Mutating a minibinder against phosphoribosylglycinamide formyltransferase 1

The target is phosphoribosylglycinamide formyltransferase 1: MSDELERQQIDLICLAGFMRILSEGFVRRWKGRLINIHPALLPKHKGVHAPRQALEAGDTESGCTVHYVDEGVDTGAIILQQSVPILANDTEETLTERIHRAEHATFPRALRLVANGLVSLGADGKVLWH

The starting design is a 94-residue minibinder: RDDDDDYVPLSPPVARDGSLFVTFEYRTPNGPIRILFMFGNYDDDDDDDRRRRYAEVRVRRGDNGELRIEIRYSRDRDDDDDFYEYELTFVFVR

Modelled complex:
């Protein structure tokens, strides 16, 4: 996998709706060049079914988070977040759709920051702003 | 309006192991970079979530120089009646 991507000269990997566990070797090789968007206001509601978790927790807001990927599940350094309200009659489906709309604005902004070198992942695992 | 700018898919979308791979070139003031998007499976807790997602990708340049990456994907290519269209639009503004 990684060898093929390097032959293609891939500089940045973006994960969206990605539920598979990446190997530790892959994550290490792409550290600082691998970002994900998660449908929660991390560190809340890590893992699968995050909109469902927020509803079941009785939260009044949810959202999305763009973060660097590390070896943990949804634990890497946060680049950007966007909140959305949870409405009284929301279902998992309606909340998920509202979160997806926020992702449409948030992910491109985060991607632009990373692609233009305005942010990077520091050696201490924190986001550096330039 | 025109979609012939610096943003074209470098290859057709590739489906592999329940993931969709889409590659773009993005030009920055410091030169081009190549970006890979990886879309995973549905957010579904059923054991039959091994179905692949299929996507249409459009890369467009707006009149103000913004870049739009529109990704529409579905749960199952073999069943048009169950086709879910999620449109993920990434807008890069200079």
């Amino acid at each position: 996998m990684s060898d093929e991507l390097e032959r293609q000269q891939i500089d940045l990997i973006c994960l969206a709706g990605f539920m598979r566990i990446l190997s530790e070797g892959f994550v290490r090789r792409w550290k600082g060049r691998l970002i994900n968007i998660h449908p929660a206001l991390l560190p809340k509601h890590k893992g699968v079914h995050a909109p469902r978790q927020a509803l079941e927790a009785g939260d009044t807001e949810s959202g999305c988070t763009v973060h660097y990927v590390d070896e943990g599940v949804d634990t890497g350094a946060i680049i950007l977040q966007q909140s959305v309200p949870i409405l009284a009659n929301d279902t998992e489906e309606t909340l998920t759709e509202r979160i997806h709309r926020a992702e449409h604005a948030t992910f491109p902004r985060a991607l632009r920051l990373v692609a233009n070198g305005l942010v990077s992942l520091g050696a201490d695992g924190k986001v550096l702003w330039h | 309006r025109d979609d012939d700018d610096d943003y074209v898919p470098l290859s057709p979308p590739v489906a592999r192991d329940g993931s969709l791979f889409v590659t773009f070139e993005y030009r920055t003031p410091n030169g081009p970079i190549r970006i890979l998007f990886m879309f995973g499976n549905y957010d579904d807790d059923d054991d039959d979530d091994r179905r692949r997602r299929y996507a249409e990708v459009r890369v467009r340049r707006g009149d103000n120089g913004e870049l739009r990456i529109e990704i529409r994907y579905s749960r199952d290519r073999d069943d048009d009646d169950d086709f879910y269209e999620y449109e993920l639009t990434f807008v890069f503004v200079r």

The site centers on a target strand running from Leu12 to Ala16, which pairs with the binder's fourth strand through backbone hydrogen bonds. Beside it lies a target helix bearing His100, His104, Phe107 and Leu111, met by the binder's fourth and seventh strands. All structures and binding outcomes here are computed, not measured. Each trial mutates the reference, meaning the best design so far.

1. Do D17E and I35Y make a better or a worse binder? A worse one, by prediction. The binder's Glu17, in a loop, adds a salt bridge to target Arg20. On the fourth strand, however, Ile35 touches target Leu12 and Leu111, while tyrosine keeps only Leu12, and binder Tyr26 and Phe92 also lose helix contacts. The ring may fit poorly between strand and helix. Neither mutation is kept.

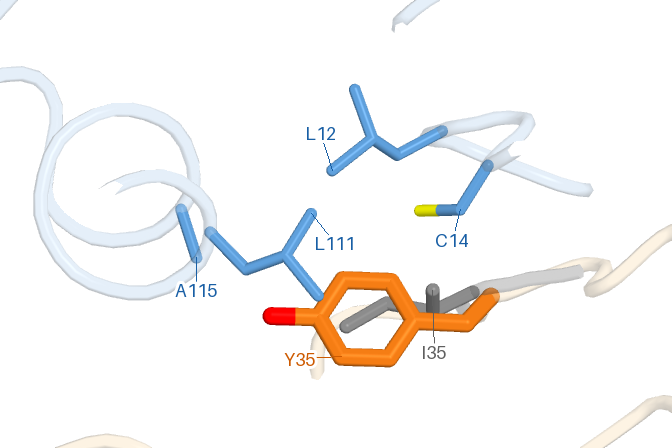
I35Y, with the old side chain gray, the new one orange, and target Leu12, Cys14, Leu111 and Ala115 blue. Throughout, dashed lines are the polar contacts of just the one model drawn; only those that persist from model to model count as bonds in the text.

2. Do M38I, L88Y and F90W weaken the binder? No, it is predicted to be stronger, and it becomes the reference. On the seventh strand, Tyr88 rests against target His100 and His104, which leucine only grazes. Trp90 gives up target Pro108, keeps Phe107 and adds Ala16, Glu103 and His104. Binder Ile38 repeats methionine's contacts, so the larger aromatics, covering more of the helix, are the likelier cause.

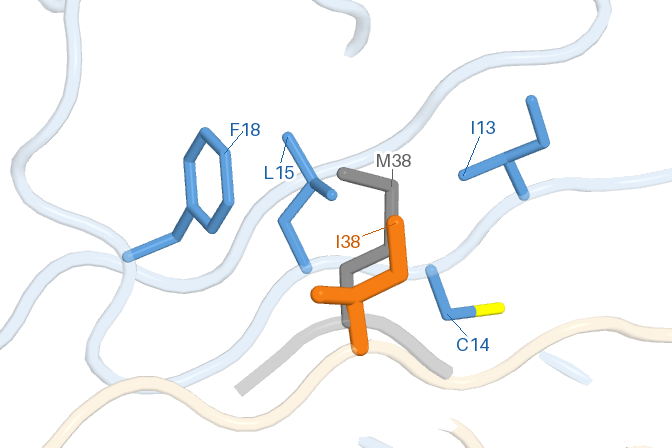
M38I beside target Ile13, Cys14, Leu15 and Phe18.

3. What do S19N and Y86R do to binding? They enhance predicted binding, and both carry forward. On the third strand, Asn19 settles against target Phe18, which serine hardly reaches. Arg86, on the seventh, brushes target His100, where the reference's tyrosine has no stable contact. Binder Tyr42 also gains contact with target Ala16 and Gly17, so some of the benefit may be indirect.

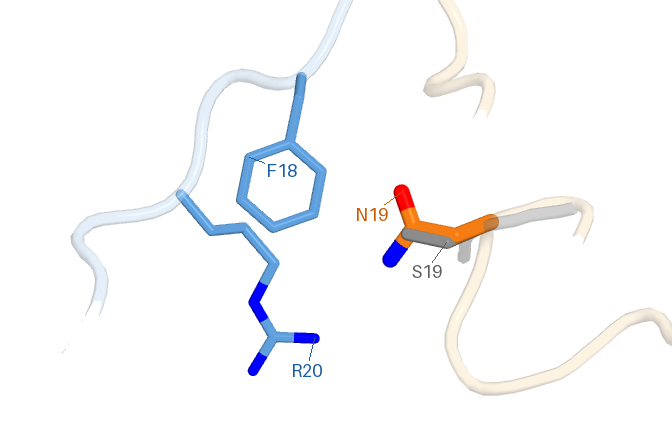
S19N beside target Phe18 and Arg20.

4. Does binding rise after F37Q, I38V and F39W? No, predicted binding falls sharply, and the reference stands. All three sit on the fourth strand. Phe37 touches target Cys14, Phe107 and Leu111, whereas glutamine holds only Cys14, adding a hydrogen bond to its backbone. Val38 preserves isoleucine's contacts, but Trp39 nearly loses target Ala16. Stripping hydrophobic cover from the middle of the site probably explains much of the drop.

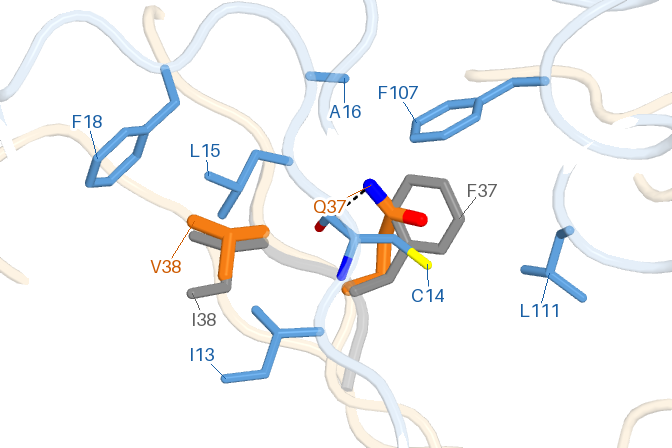
I38V and F37Q with target Ile13 to Ala16, Phe18, Phe107 and Leu111.

5. Would L36Q and Y42S disrupt binding? Yes, severely in the prediction, so both are dropped. On the fourth strand, Gln36 retains leucine's backbone pairing and its contacts with target Leu5 and Ile10. The loop changes more: binder Tyr42 lies against target Ala16, Gly17 and His100 and hydrogen bonds to Gly17 and Glu103, while serine merely skims Gly17 and Met19. That loss is a plausible cause, though polar glutamine among hydrophobic neighbors may also cost something.

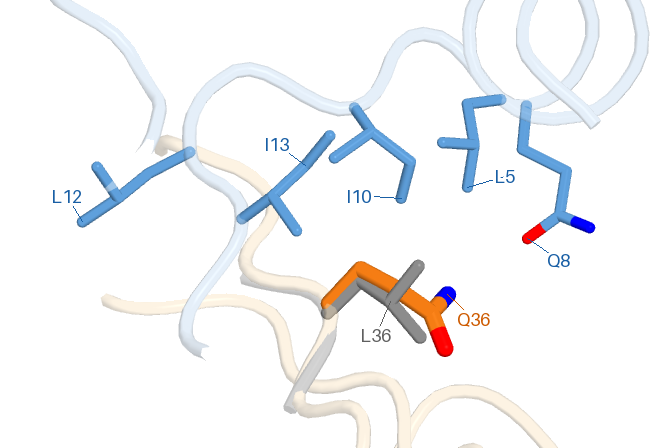
L36Q among target Leu5, Gln8, Ile10, Leu12 and Ile13.

6. Is the binder better or worse with I35M and Y42F? It is predicted to be much worse, and neither stays. Met35 loosens isoleucine's hold on target Leu12 and Leu111. Phe42 lacks the hydroxyl that bonds to target Glu103 and makes no lasting contact at all, which suggests that a ring alone cannot anchor this loop.

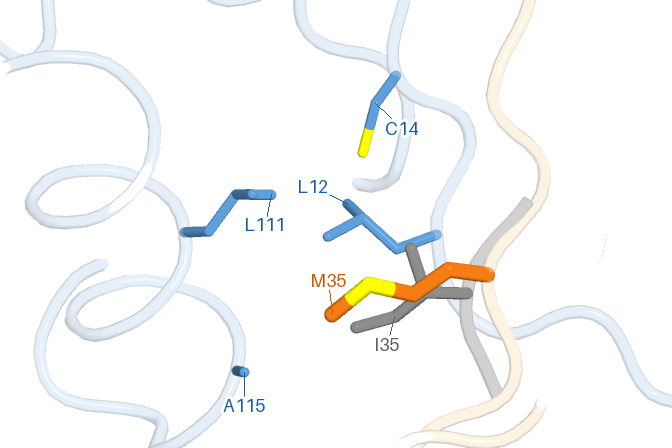
I35M beside target Leu12, Cys14, Leu111 and Ala115.

7. Do N19S, Y88L and W90F, all returns to starting residues, make a weaker binder? Yes, weaker as modelled, so the reference holds. Ser19 slips back from target Phe18. Leu88 and Phe90 make no stable contacts, giving up the hydrogen bond to target His100 and the packing around His104. This supports the earlier gains without separating their contributions.

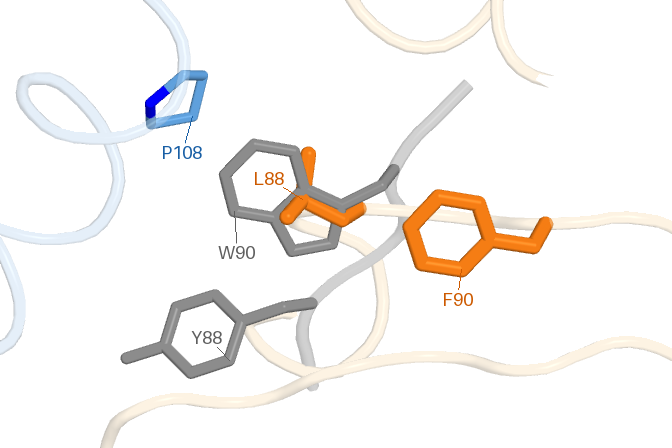
W90F and Y88L near target Pro108, with the old binder laid onto the new pose.

8. How do L20V and N41P affect binding? They improve computed binding, giving a new reference. Neither changes its own contacts: position 20, on the third strand, stays off the target, and loop position 41 just brushes target Gly17. Next door, binder Tyr42 gains a backbone-to-backbone hydrogen bond with target Gly17 while losing Ala16. Proline may stiffen the loop in a useful shape, though valine could contribute through the fold.

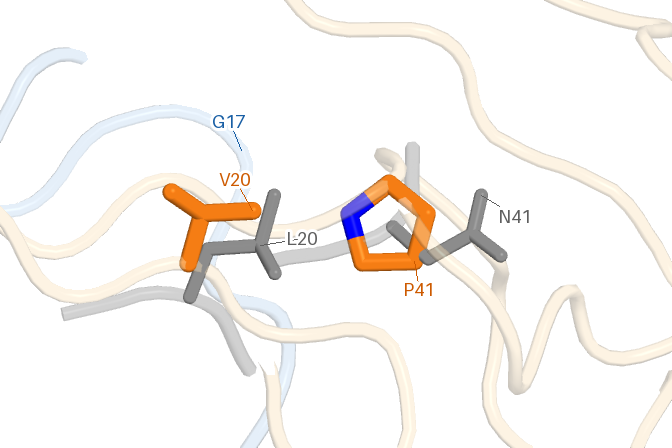
N41P and L20V with target Gly17.

9. Does binding increase with L36M and W90R? No, it is predicted to fall, and both are discarded. Met36 reproduces leucine's contacts. Arg90 forms a salt bridge and a hydrogen bond with target Glu103, but forfeits tryptophan's packing against Ala16, Glu103, His104 and Phe107. A charge pair seems a poor substitute for that broad ring.

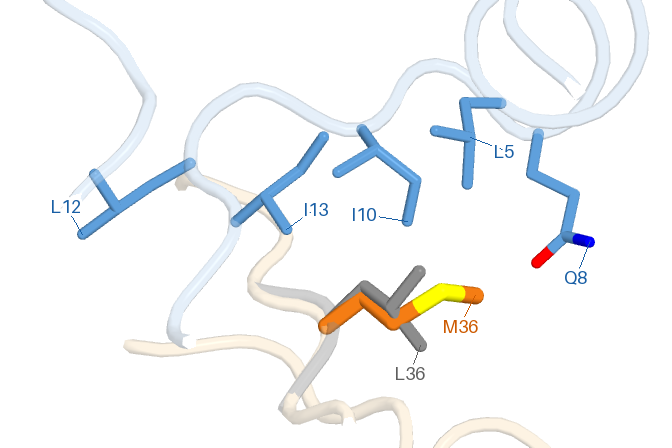
L36M among target Leu5, Gln8, Ile10, Leu12 and Ile13.

10. Would L36F and R86E disturb binding? No, predicted binding looks about the same, and the reference is retained. Phe36 meets target Leu5 and Ile10 as leucine does, so this spot appears to accept a larger hydrophobic group. Binder Arg86 only grazes target Glu93, and glutamate touches nothing steadily, which may be why reversing the charge is tolerated.

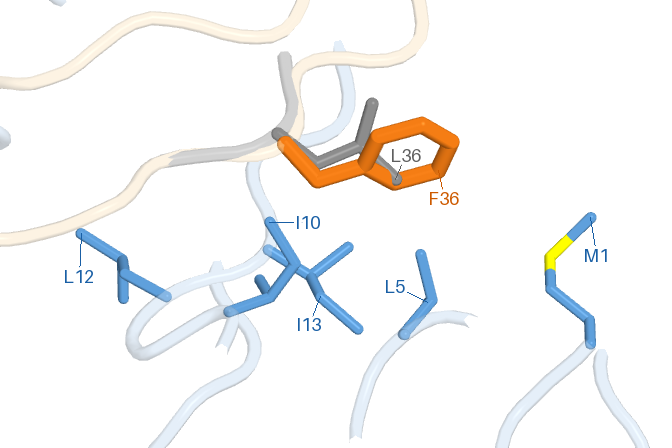
L36F among target Met1, Leu5, Ile10, Leu12 and Ile13.

11. Do I33R, D44P and T89I leave the binder better or worse? Far worse, by prediction, and none is kept. On the fourth strand, Arg33 maintains isoleucine's contacts with target Asp11 and Ala115, adding a hydrogen bond to the latter. On the seventh, Ile89 keeps the backbone bond to target His104. In the loop, Pro44 loses aspartate's hydrogen bond to target His49, and binder Tyr42 detaches from target Gly17, making a distorted loop the leading suspect.

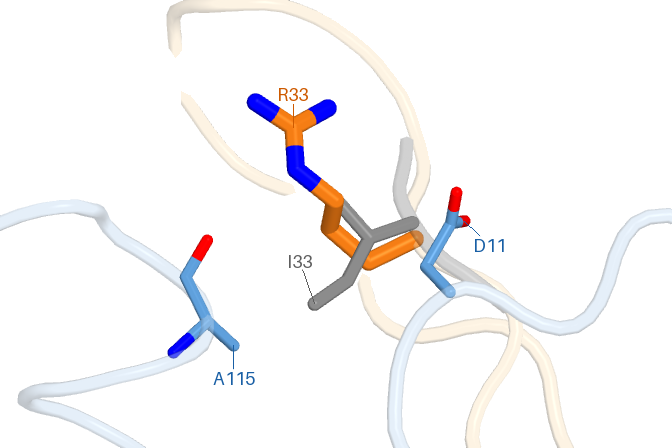
I33R beside target Asp11 and Ala115.

12. Is the binder weaker with I35L, D44N and R51W? Yes, it is modelled as weaker, and the reference stays. Trp51 removes a loop charge that sits close to the like-charged target Arg20, and Leu35 still touches target Leu12 and Leu111. But Asn44 loses the hydrogen bond to target His49, while binder Phe24, Phe37 and Tyr42 each lose a helix interaction. Even conservative swaps may upset the fit here.

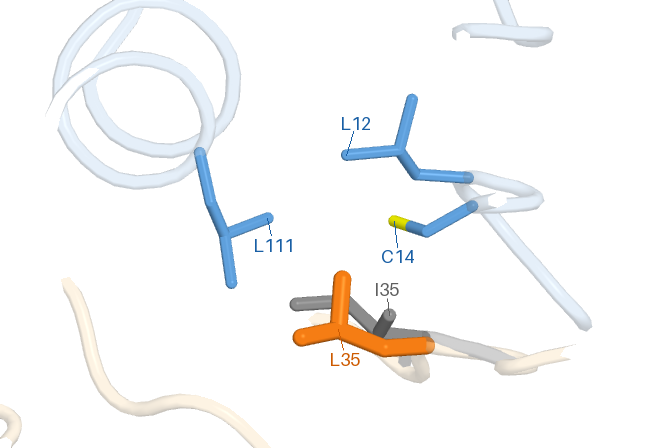
I35L beside target Leu12, Cys14 and Leu111.

13. What happens to binding with I33R and Y42D? It is essentially unchanged in the prediction, so neither is adopted. Arg33 again keeps isoleucine's contacts, which points away from it as the cause in trial 11. Asp42 loses tyrosine's interactions with target Glu103, but retains the backbone bond to Gly17 and hydrogen bonds to His100, possibly compensating.

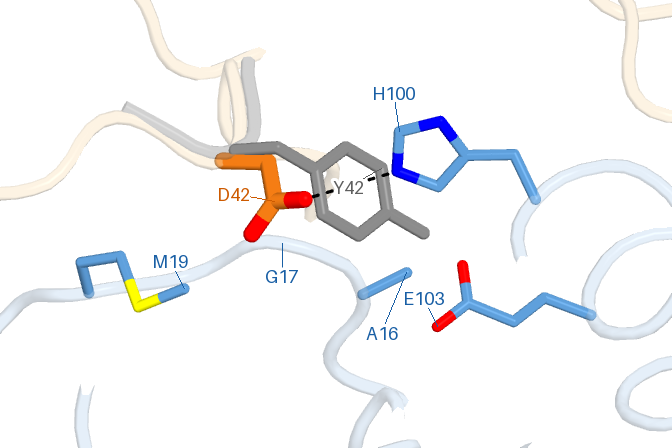
Y42D with target Ala16, Gly17, Met19, His100 and Glu103.

14. Does binding rise after Y42D and R94P? No, computed binding stays flat, and the reference is unchanged. The binder's last residue has no stable contact as either arginine or proline. Asp42 holds target Gly17, this time without the His100 bond, suggesting that the attachment to Gly17 matters more than reaching the helix.

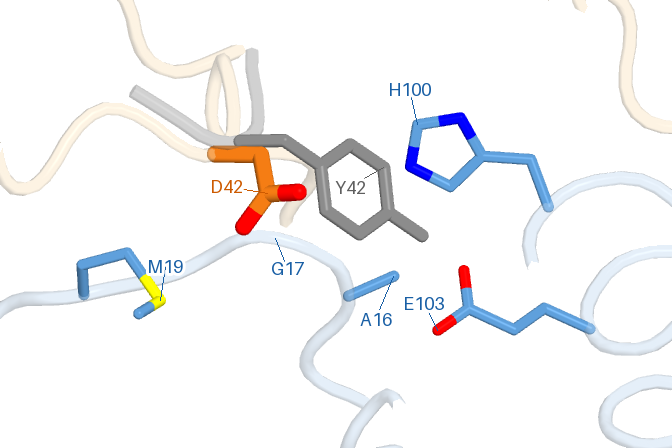
Y42D near target Ala16, Gly17, Met19, His100 and Glu103.

15. Would R51D, D81R and W90F disrupt binding? Yes, predicted binding suffers, and all are dropped. Neither new loop residue, Asp51 or Arg81, engages the target. Phe90 touches target Phe107 and Pro108 but misses Ala16, Glu103 and His104, and binder Tyr42 loses its bond to target Glu103. The smaller ring is the likeliest cause, although the charge changes cannot be excluded.

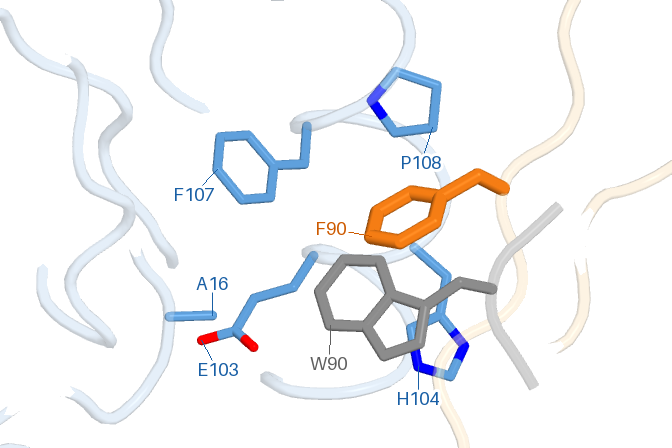
W90F with target Ala16, Glu103, His104, Phe107 and Pro108.

16. Do Y26D, Y42D and T89I give a better or a worse binder? A worse one is predicted, so none is carried forward. On the third strand, Tyr26 leans on target Arg112 and Ala115 and hydrogen bonds to Asn116, all of which aspartate loses. Ile89 also drops the backbone bond to target His104. Since Asp42 still bonds to target Gly17 and is tolerated in earlier trials, suspicion falls on the other two mutations.

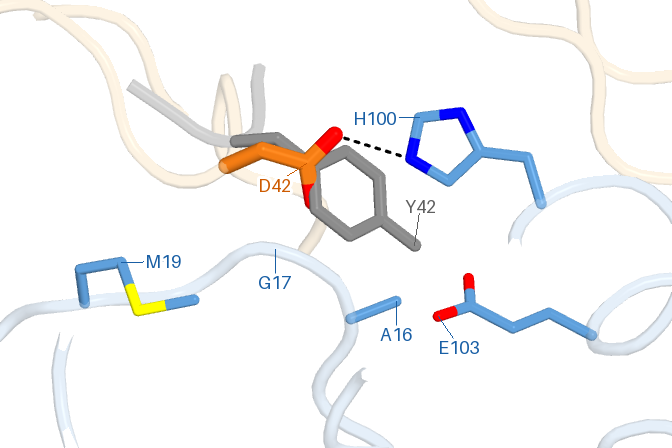
Y42D beside target Ala16, Gly17, Met19, His100 and Glu103.

The best design comes from trial 8 and carries S19N, L20V, M38I, N41P, Y86R, L88Y and F90W. It is predicted to bind far better than the start, with a confidently modelled interface.

Its sequence is: RDDDDDYVPLSPPVARDGNVFVTFEYRTPNGPIRILFIFGPYDDDDDDDRRRRYAEVRVRRGDNGELRIEIRYSRDRDDDDDFYEREYTWVFVR

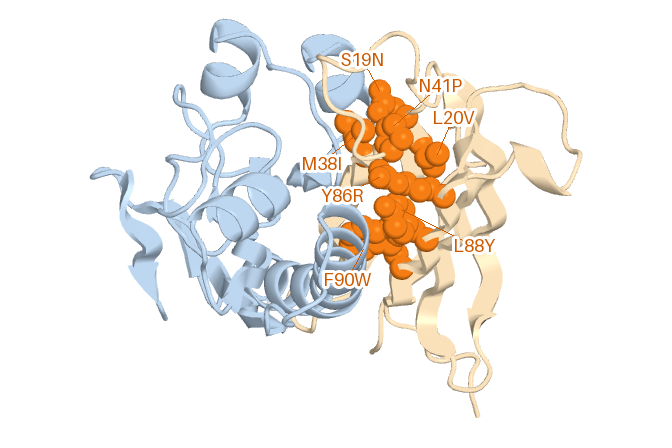
The final complex, with the target pale blue, the binder pale orange and the side chains that differ from the start as orange spheres.

The predictions favor a binder that pairs a strand with target Leu12 to Ala16 and lines it with hydrophobic side chains. Binder Ile35 and Phe37 reach across to the helix, and every design replacing either fares worse, though always alongside other mutations. Position 36 accepts leucine or phenylalanine, and isoleucine suits position 38. Along the target helix, the preference is for large aromatics that can also hydrogen bond: binder Tyr26, Tyr88 and Trp90, with threonine retained at 89.

In the binder's loop, the predictions favor Pro41, a tyrosine or aspartate at 42 that stays attached to target Gly17, and Asp44 facing target His49. Binder positions 33, 86 and 94 look more forgiving. The changes to avoid are putting polar residues in the strand's hydrophobic core, shrinking the aromatics on the helix, trading their packing for a salt bridge, and loosening the loop from the target.